# Varying a nanobody against transaldolase

The target was a transaldolase from the Terrabacteria group: MIREAVELAKIHKNIIIKIPMTAEGLKAVKVLSSENIKTNITLIFSAGQALLAARAGATYVSPFVGRLDDISTDGMELISEIVDIFNYHNIKSEIIAASIRHPMHVTQAARIGCHIATVPYKVLVQMTKHPLTDRGIEQFLKDWETVPKN

The starting nanobody (VHH) had 124 residues: QVQLVESGGGLVQPGGSLRLSCAASGFIFRNFDMNWVRQPPGKGLEWVSGIDSDDGSTTYADSVEGRFTIIRDNDKKMVYLQMTSLKTEDTAVYYCALEAPLRLGSPGNLSGVEGQGTQVTVSS

Predicted complex (target, then binder):
Amino acid sequence: MIREAVELAKIHKNIIIKIPMTAEGLKAVKVLSSENIKTNITLIFSAGQALLAARAGATYVSPFVGRLDDISTDGMELISEIVDIFNYHNIKSEIIAASIRHPMHVTQAARIGCHIATVPYKVLVQMTKHPLTDRGIEQFLKDWETVPKN
Amino acid sequence: QVQLVESGGGLVQPGGSLRLSCAASGFIFRNFDMNWVRQPPGKGLEWVSGIDSDDGSTTYADSVEGRFTIIRDNDKKMVYLQMTSLKTEDTAVYYCALEAPLRLGSPGNLSGVEGQGTQVTVSS
């Protein structure tokens, strides 16, 4: 992991190394950070994990929202908690909201001041749609059909 | 720099099959979820399929589920879309796209489409 990441960073200078949240991952982040290589610790499910990742020198921390929701836990509350902690202590690591499942996750993350979100293309497309927009377009088209034509 | 080069498109009859390819370079391929999106004539982008970077799990739009298969090869830095039972509605320019983090609160590229795409035309 570390040797491969260092070699890749020599080739791709602005590379960001994705590392899962483990004790070994934290050690790898500490080493890579000391070599000025940017890292993103993923699979974060608690504020404690986010804090440890940031303290180890991670450039980004990626807490997962949807997977917490799947087990009846409010994943967006985790994002909010991490945002608050990082702001209070002036932690420079940026927060990437991951495991986004629907448009409301995106707007919630934006509202609470999360820095970044990984938005699946399916969700991005869904964000362009609304039933009231659709009904408005349908009514507009019906109104158009009543307009005299040449 | 990120480069995505789509190929394998063409003219095919309804019910036919086609395999699209996407060659990726300029980034750590295995770190990114990969997707196929398409643009039908005169319409916006429509998501087709995605494949997860961590566990390889796949997802599909309802309109293509059961007919299309997305495959990735991390060693070759390739993504494929195996299409079967093609319909006229599948006519579009097909693009592969990586999922890059979207910075909230600043302008950004929402599409993630980097290549020229490959034209698929399904017509009798």

Residues are numbered sequentially along each chain, not by an antibody scheme. All structures and binding effects here came from computation rather than measurement.

At the starting site, the binder's CDR3 loop ran along a target strand at Ile116 and Ala117, reaching helical Ala109 and Ala110. The binder's framework gathered around Tyr121 on another target helix, while CDR1 and CDR2 met target Ile15 and Lys18. Each trial was made from the best design so far, called the parent sequence.

## 1. Ile28→Phe, Ser53→Tyr, Arg103→Asp

Binder Ile28 lay against target Ile15, Ser53 hydrogen-bonded to target Lys18, and Arg103 formed a salt bridge with target Glu94 while contacting Ile116. This variant was predicted to be a far weaker binder than the parent sequence. No reliable pose emerged. Aspartate may have repelled Glu94, but the larger aromatics could also have contributed.

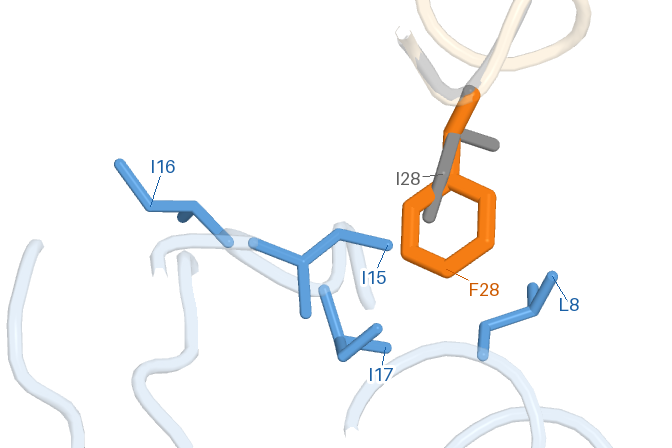
Ile28→Phe near target Ile15 and Ile16, with the variant overlaid on the parent's pose, the old side chain gray, the new one orange and target residues blue. In every panel, a dashed line is a polar contact in that particular model; the discussion ignores those that don't recur across predictions.

## 2. Leu104→Val

Binder Leu104 nestled among target Ala109, Ala110 and Cys114 through Ala117, sharing a backbone hydrogen bond with His115. Of the two designs, the better predicted binder was the parent sequence, by far. The variant could not be placed confidently. Valine is also hydrophobic, so its shorter, β-branched shape probably fitted this pocket poorly.

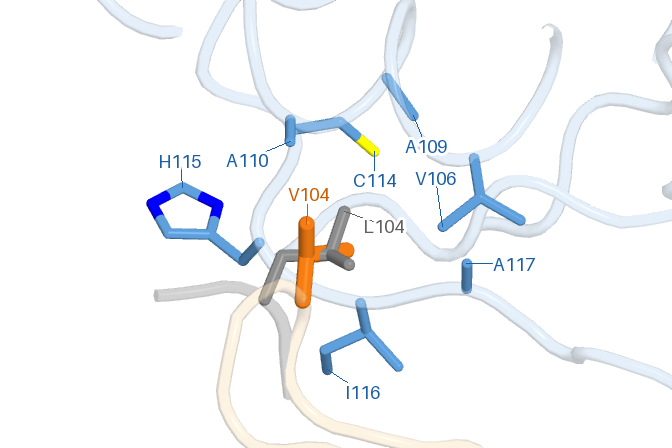
Leu104→Val among target Ala109, Ala110 and Cys114 through Ala117.

## 3. Pro101→Trp

Binder Pro101 only grazed target Ile116, Ala117 and Thr118. The computed outcome of this substitution was a loss of binding. The new contacts were uncertain, but proline's restricted backbone may have helped shape the loop.

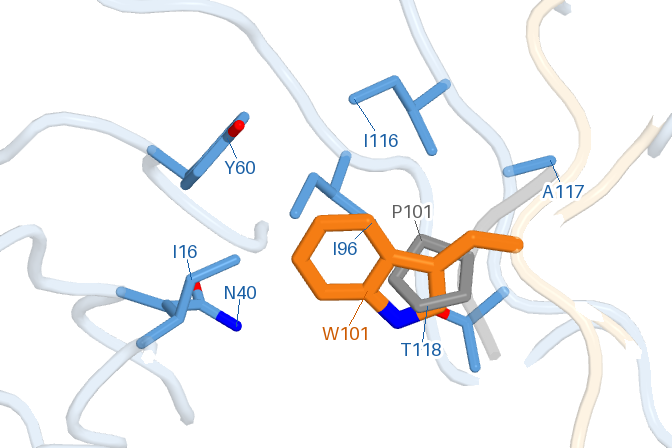
Pro101→Trp near target Ile116, Ala117 and Thr118.

## 4. Gly26→Ile, Glu99→Leu, Leu104→Asn

In the binder, Gly26 had no lasting contact, Leu104 filled its pocket, and Glu99 rested on target Pro120 and Tyr121, hydrogen-bonding to the latter's backbone. The variant was modelled as a weaker binder than the parent sequence, with no dependable pose. Leucine could not supply glutamate's side-chain hydrogen bond, and polar asparagine probably suited the pocket poorly.

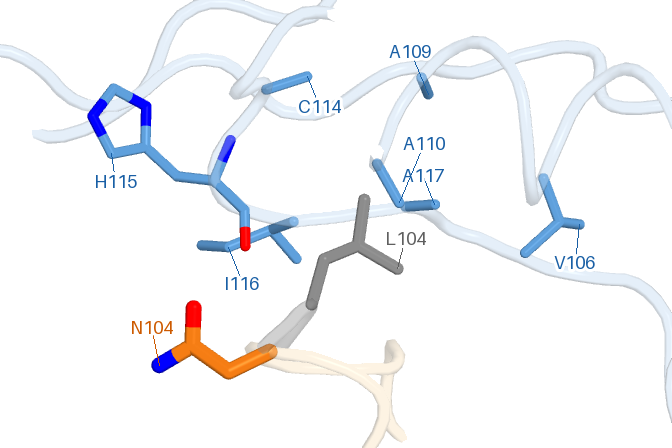
Leu104→Asn near target Ala109, Ala110 and His115.

## 5. Glu99→His

This substitution changed binder Glu99 alone, at its hydrogen bond to the backbone of target Tyr121. Between parent sequence and variant, the predictions favored the parent. Histidine's placement was unresolved. A carboxylate readily accepts a hydrogen bond from a backbone amide, an arrangement the ring perhaps could not reproduce.

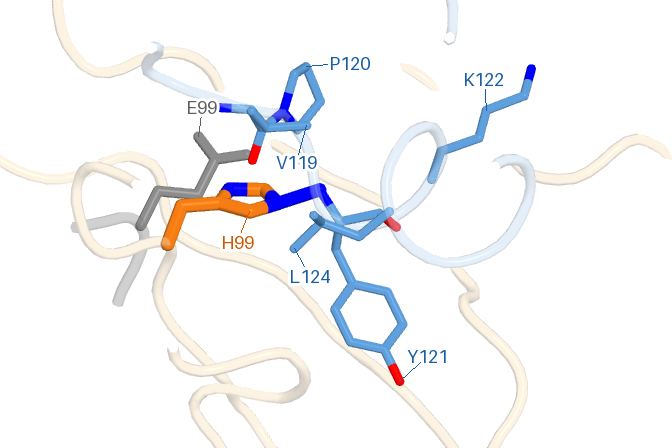
Glu99→His beside target Pro120 and Tyr121.

## 6. Leu102→Phe, Arg103→Leu, Leu104→Met

Binder Leu102 paired backbones with target Ala117 and contacted Val119, Arg103 bridged to target Glu94, and Leu104 occupied the pocket. The predicted outcome was a large loss of binding. No trustworthy pose remained. Removing the salt bridge while reshaping both neighbors may have disrupted the pairing with the strand.

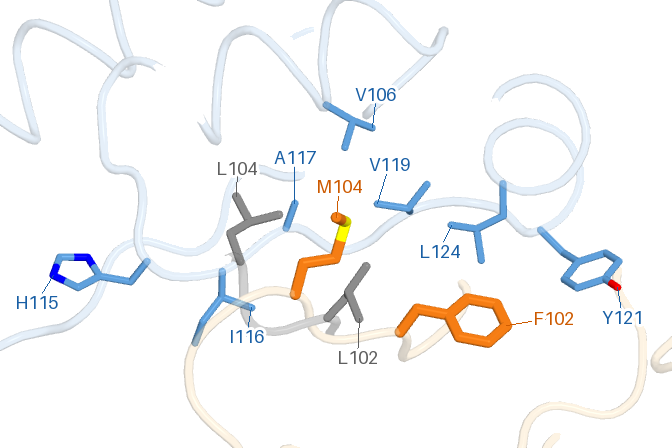
Leu104→Met and Leu102→Phe near target His115, Ala117 and Val119.

## 7. Ile28→Ala, Asp54→Tyr, Arg103→Thr

Binder Ile28 contacted target Ile15, while Asp54 and Arg103 formed salt bridges with target Lys18 and Glu94, respectively. The variant was expected to bind far more weakly than the parent sequence. Its pose was uncertain, but losing both charge pairs was a plausible cause.

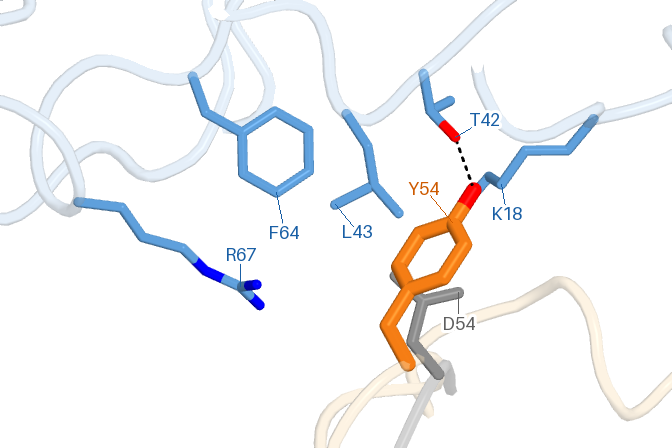
Asp54→Tyr near target Lys18, Phe64 and Arg67.

## 8. Leu98→Val, Gly105→Asn, Gly112→Leu

Binder Leu98 and Gly112 brushed target Tyr121, and Gly105 had no consistent partner. Of the two designs, the better predicted binder was the variant, which became the parent sequence.

Asn105 now lay against target His115 and Leu112 against target Tyr121, while Val98 made no lasting contact. Giving the former glycines side chains probably added useful packing, although no substitution could be credited individually.

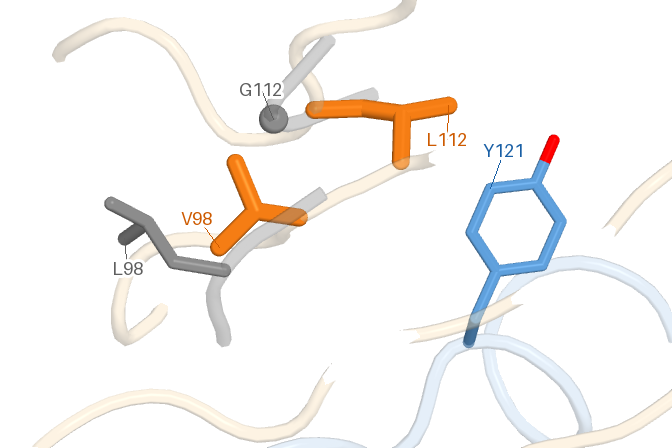
Gly112→Leu and Leu98→Val around target Tyr121.

## 9. Asp54→Ile

Binder Asp54 still paired with target Lys18. The modelled effect of this substitution was a loss of binding. Ile54 contacted target Phe64 instead, suggesting that hydrophobic packing here did not repay the lost salt bridge.

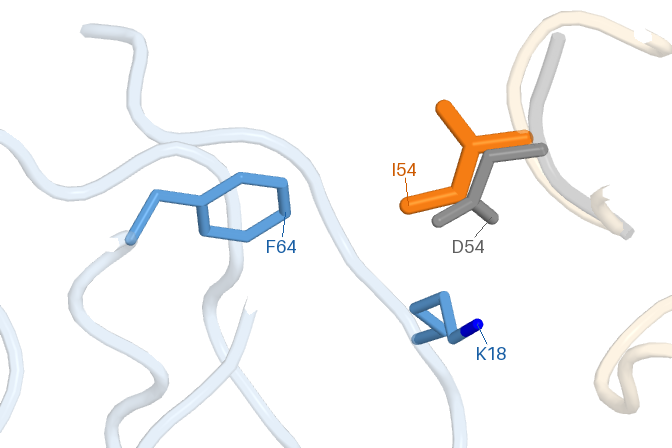
Asp54→Ile with target Lys18 and Phe64.

## 10. Asn31→Tyr

Binder Asn31 lightly touched target Ile16 and Lys18. The tyrosine variant was a far weaker predicted binder than the parent sequence. It had no reliable pose, so contacts could not explain the drop; the ring may simply have lacked room.

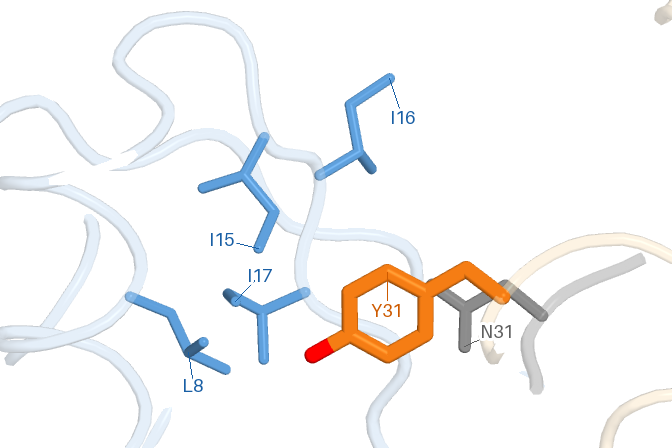
Asn31→Tyr near target Ile15, Ile16 and Ile17.

## 11. Ile28→Leu, Leu102→His, Leu104→Asn

Binder Ile28 met target Ile15, Leu102 lay along target Ala117 and Val119, and Leu104 sat in its pocket. Of parent sequence and variant, the parent was much the better computed binder. The variant's placement was unclear. Making both leucines polar probably weakened hydrophobic packing along the strand.

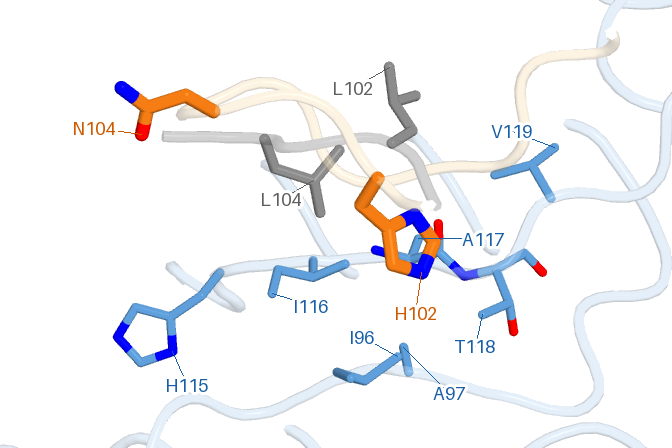
Leu104→Asn and Leu102→His near target His115 through Val119, with the variant overlaid on the parent's pose.

## 12. Ile28→Thr, Pro101→Ile, Gly108→Phe

Binder Ile28 and Pro101 rested on target Ile15 and Thr118, respectively; Gly108 had no regular contact. The predicted outcome was a loss of binding.

Thr28 only skimmed target Ile15, Ile101 grazed target Ile116 and Ala117, and Phe108 found no partner. Binder Glu99 shifted its packing from target Tyr121 to Thr118, and binder Ala100 gained a backbone hydrogen bond with target Val119. These gains apparently did not offset the loosened contacts.

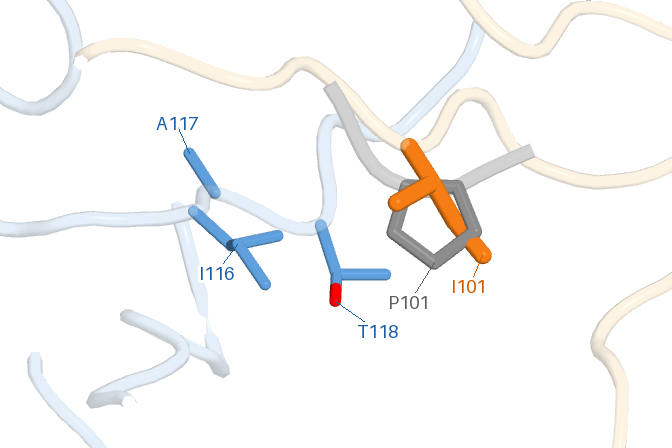
Pro101→Ile beside target Ile116, Ala117 and Thr118.

## 13. Asp33→Ala

Binder Asp33 made no persistent target contact. The alanine variant was predicted to be a stronger binder and became the parent sequence.

Ala33 made none either. Elsewhere, binder Trp47 gained contact with target Val125, and the backbone of binder Leu112 hydrogen-bonded to target Tyr121, which lost its bond to binder Glu114. The benefit seemed indirect, perhaps from removing an unpaired charge near the interface.

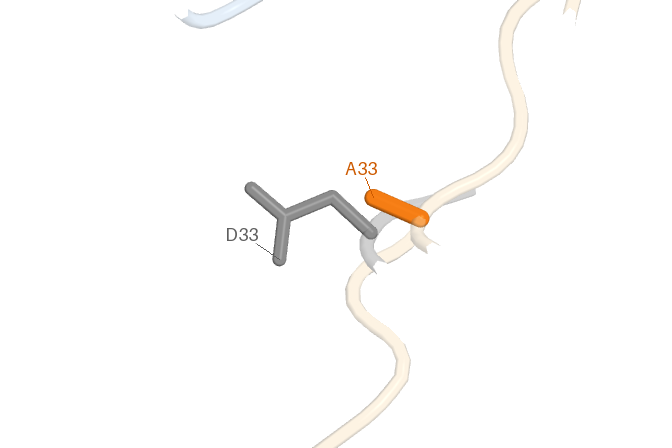
Asp33→Ala, with no target residue near enough to show.

## 14. Pro101→Gln, Leu104→Tyr, Leu112→Phe

Binder Pro101 brushed target Ile116 and Ala117, Leu104 held the pocket, and Leu112 engaged target Tyr121 and Leu124. The better modelled binder of the pair was the parent sequence, by a wide margin.

Gln101 hydrogen-bonded to target Thr118, Tyr104 kept the pocket contacts and bonded to the backbone of target Val106, and Phe112 touched target Tyr121 and Leu124. Among other shifts, binder Ile28, Trp47 and Glu99 lost packing against target His12, Val125 and Pro120, respectively. The contacts did not readily explain so large a loss, though larger side chains may have strained the fit.

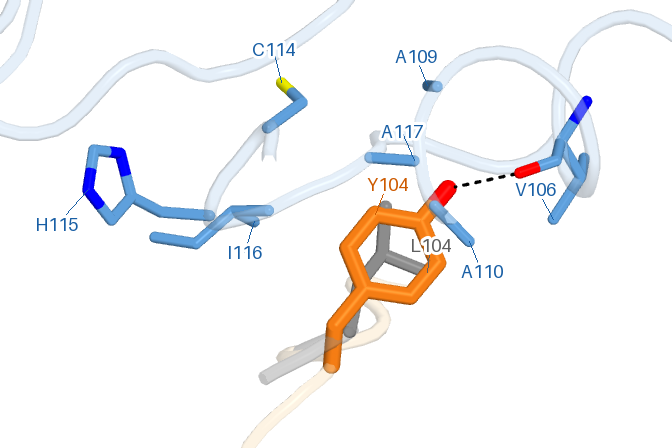
Leu104→Tyr among target Val106, Ala109, Ala110 and His115.

## 15. Asn35→Ile, Val98→Met, Leu110→Val

Binder Asn35 lay against target Tyr121, Val98 grazed it, and Leu110 grazed target Leu124. The computed outcome was a large loss of binding.

Ile35 still met Tyr121, Val110 settled against Leu124, and Met98 had no stable contact. Binder Leu45 lost its backbone hydrogen bond to target Lys129, and binder Trp47 left target Val125, hinting that the framework sat less snugly.

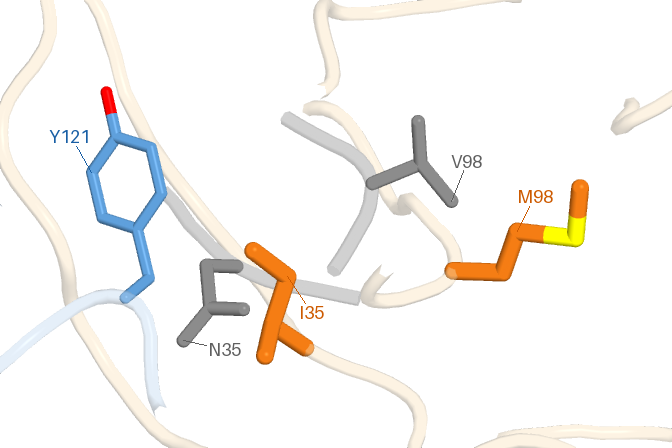
Asn35→Ile and Val98→Met around target Tyr121.

## 16. Ile28→Thr, Ser53→Ala, Leu112→Gly

Binder Ile28 contacted target His12, Ser53 now lacked a steady partner, and Leu112 engaged target Tyr121 and Leu124. The variant was a weaker predicted binder than the parent sequence. Thr28 and Ala53 made no lasting contact, and Gly112 only skimmed Tyr121. Lost packing at position 28, 112 or both was the likely cause.

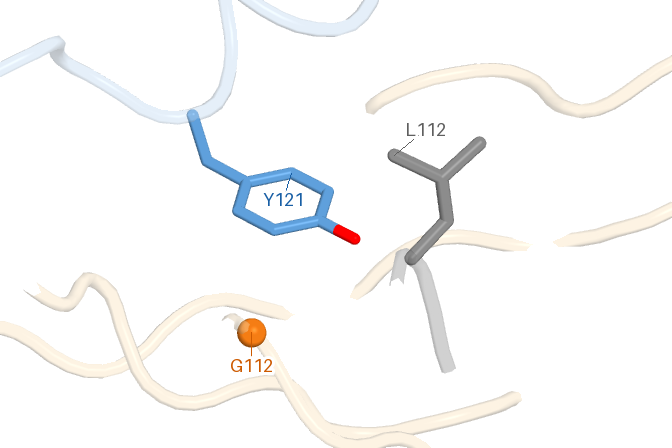
Leu112→Gly beside target Tyr121, with the parent overlaid on the variant's pose.

## 17. Val113→Met

Binder Val113 made only glancing contact with target Tyr121. Of the two designs, the better predicted binder was the variant, which was kept. Met113 likewise just brushed Tyr121, whose hydrogen bond moved from the backbone of binder Leu112 to that of Ser111. Direct contacts did not explain the gain; a small loop adjustment may have contributed.

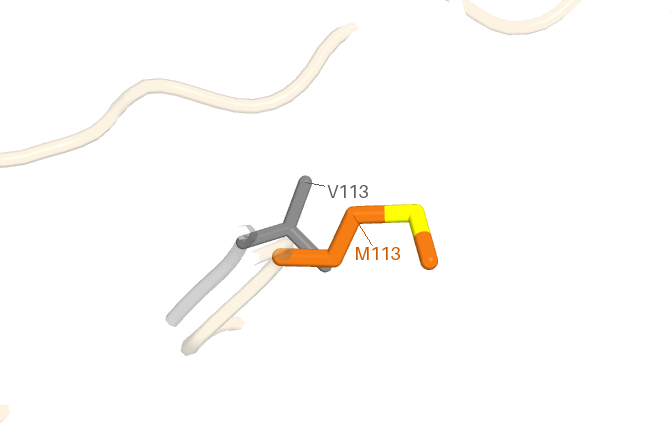
Val113→Met, with no target residue close enough to draw.

## What the predictions favored

The best design carried Asp33→Ala, Leu98→Val, Gly105→Asn, Gly112→Leu and Val113→Met, and was predicted to bind far better than the start.

Its sequence was: QVQLVESGGGLVQPGGSLRLSCAASGFIFRNFAMNWVRQPPGKGLEWVSGIDSDDGSTTYADSVEGRFTIIRDNDKKMVYLQMTSLKTEDTAVYYCAVEAPLRLNSPGNLSLMEGQGTQVTVSS

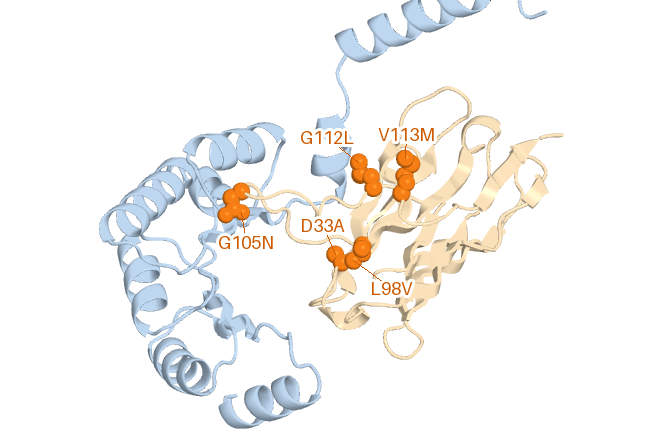
The final complex, with the target pale blue, the binder pale orange and side chains differing from the start as orange spheres.

The predictions favored a binder with Leu102 and Leu104 holding CDR3 along the target strand, and leucine's particular shape in the pocket by target Ala109 and Ala110. They also favored matched polar groups: binder Asp54 for target Lys18 (a bridge seen earlier, though not among the final contacts), Glu99 for the backbone of target Tyr121, and Arg103 for target Glu94. Leu102 and Arg103, however, were only changed in combinations.

Target Tyr121 was the other anchor, surrounded by binder Asn35, Val37, Trp47, Ala97 and Leu112. Binder Asn105 and Leu112 were preferred to glycines as a group with Val98, while small, neutral Ala33 and flexible, hydrophobic Met113 each helped alone.

The predictions argued against shortening binder Leu104, removing the matched charges, replacing Pro101 or putting a bulky ring at position 31. Even lightly touching positions could be costly to change, and new contacts did not guarantee better predicted binding.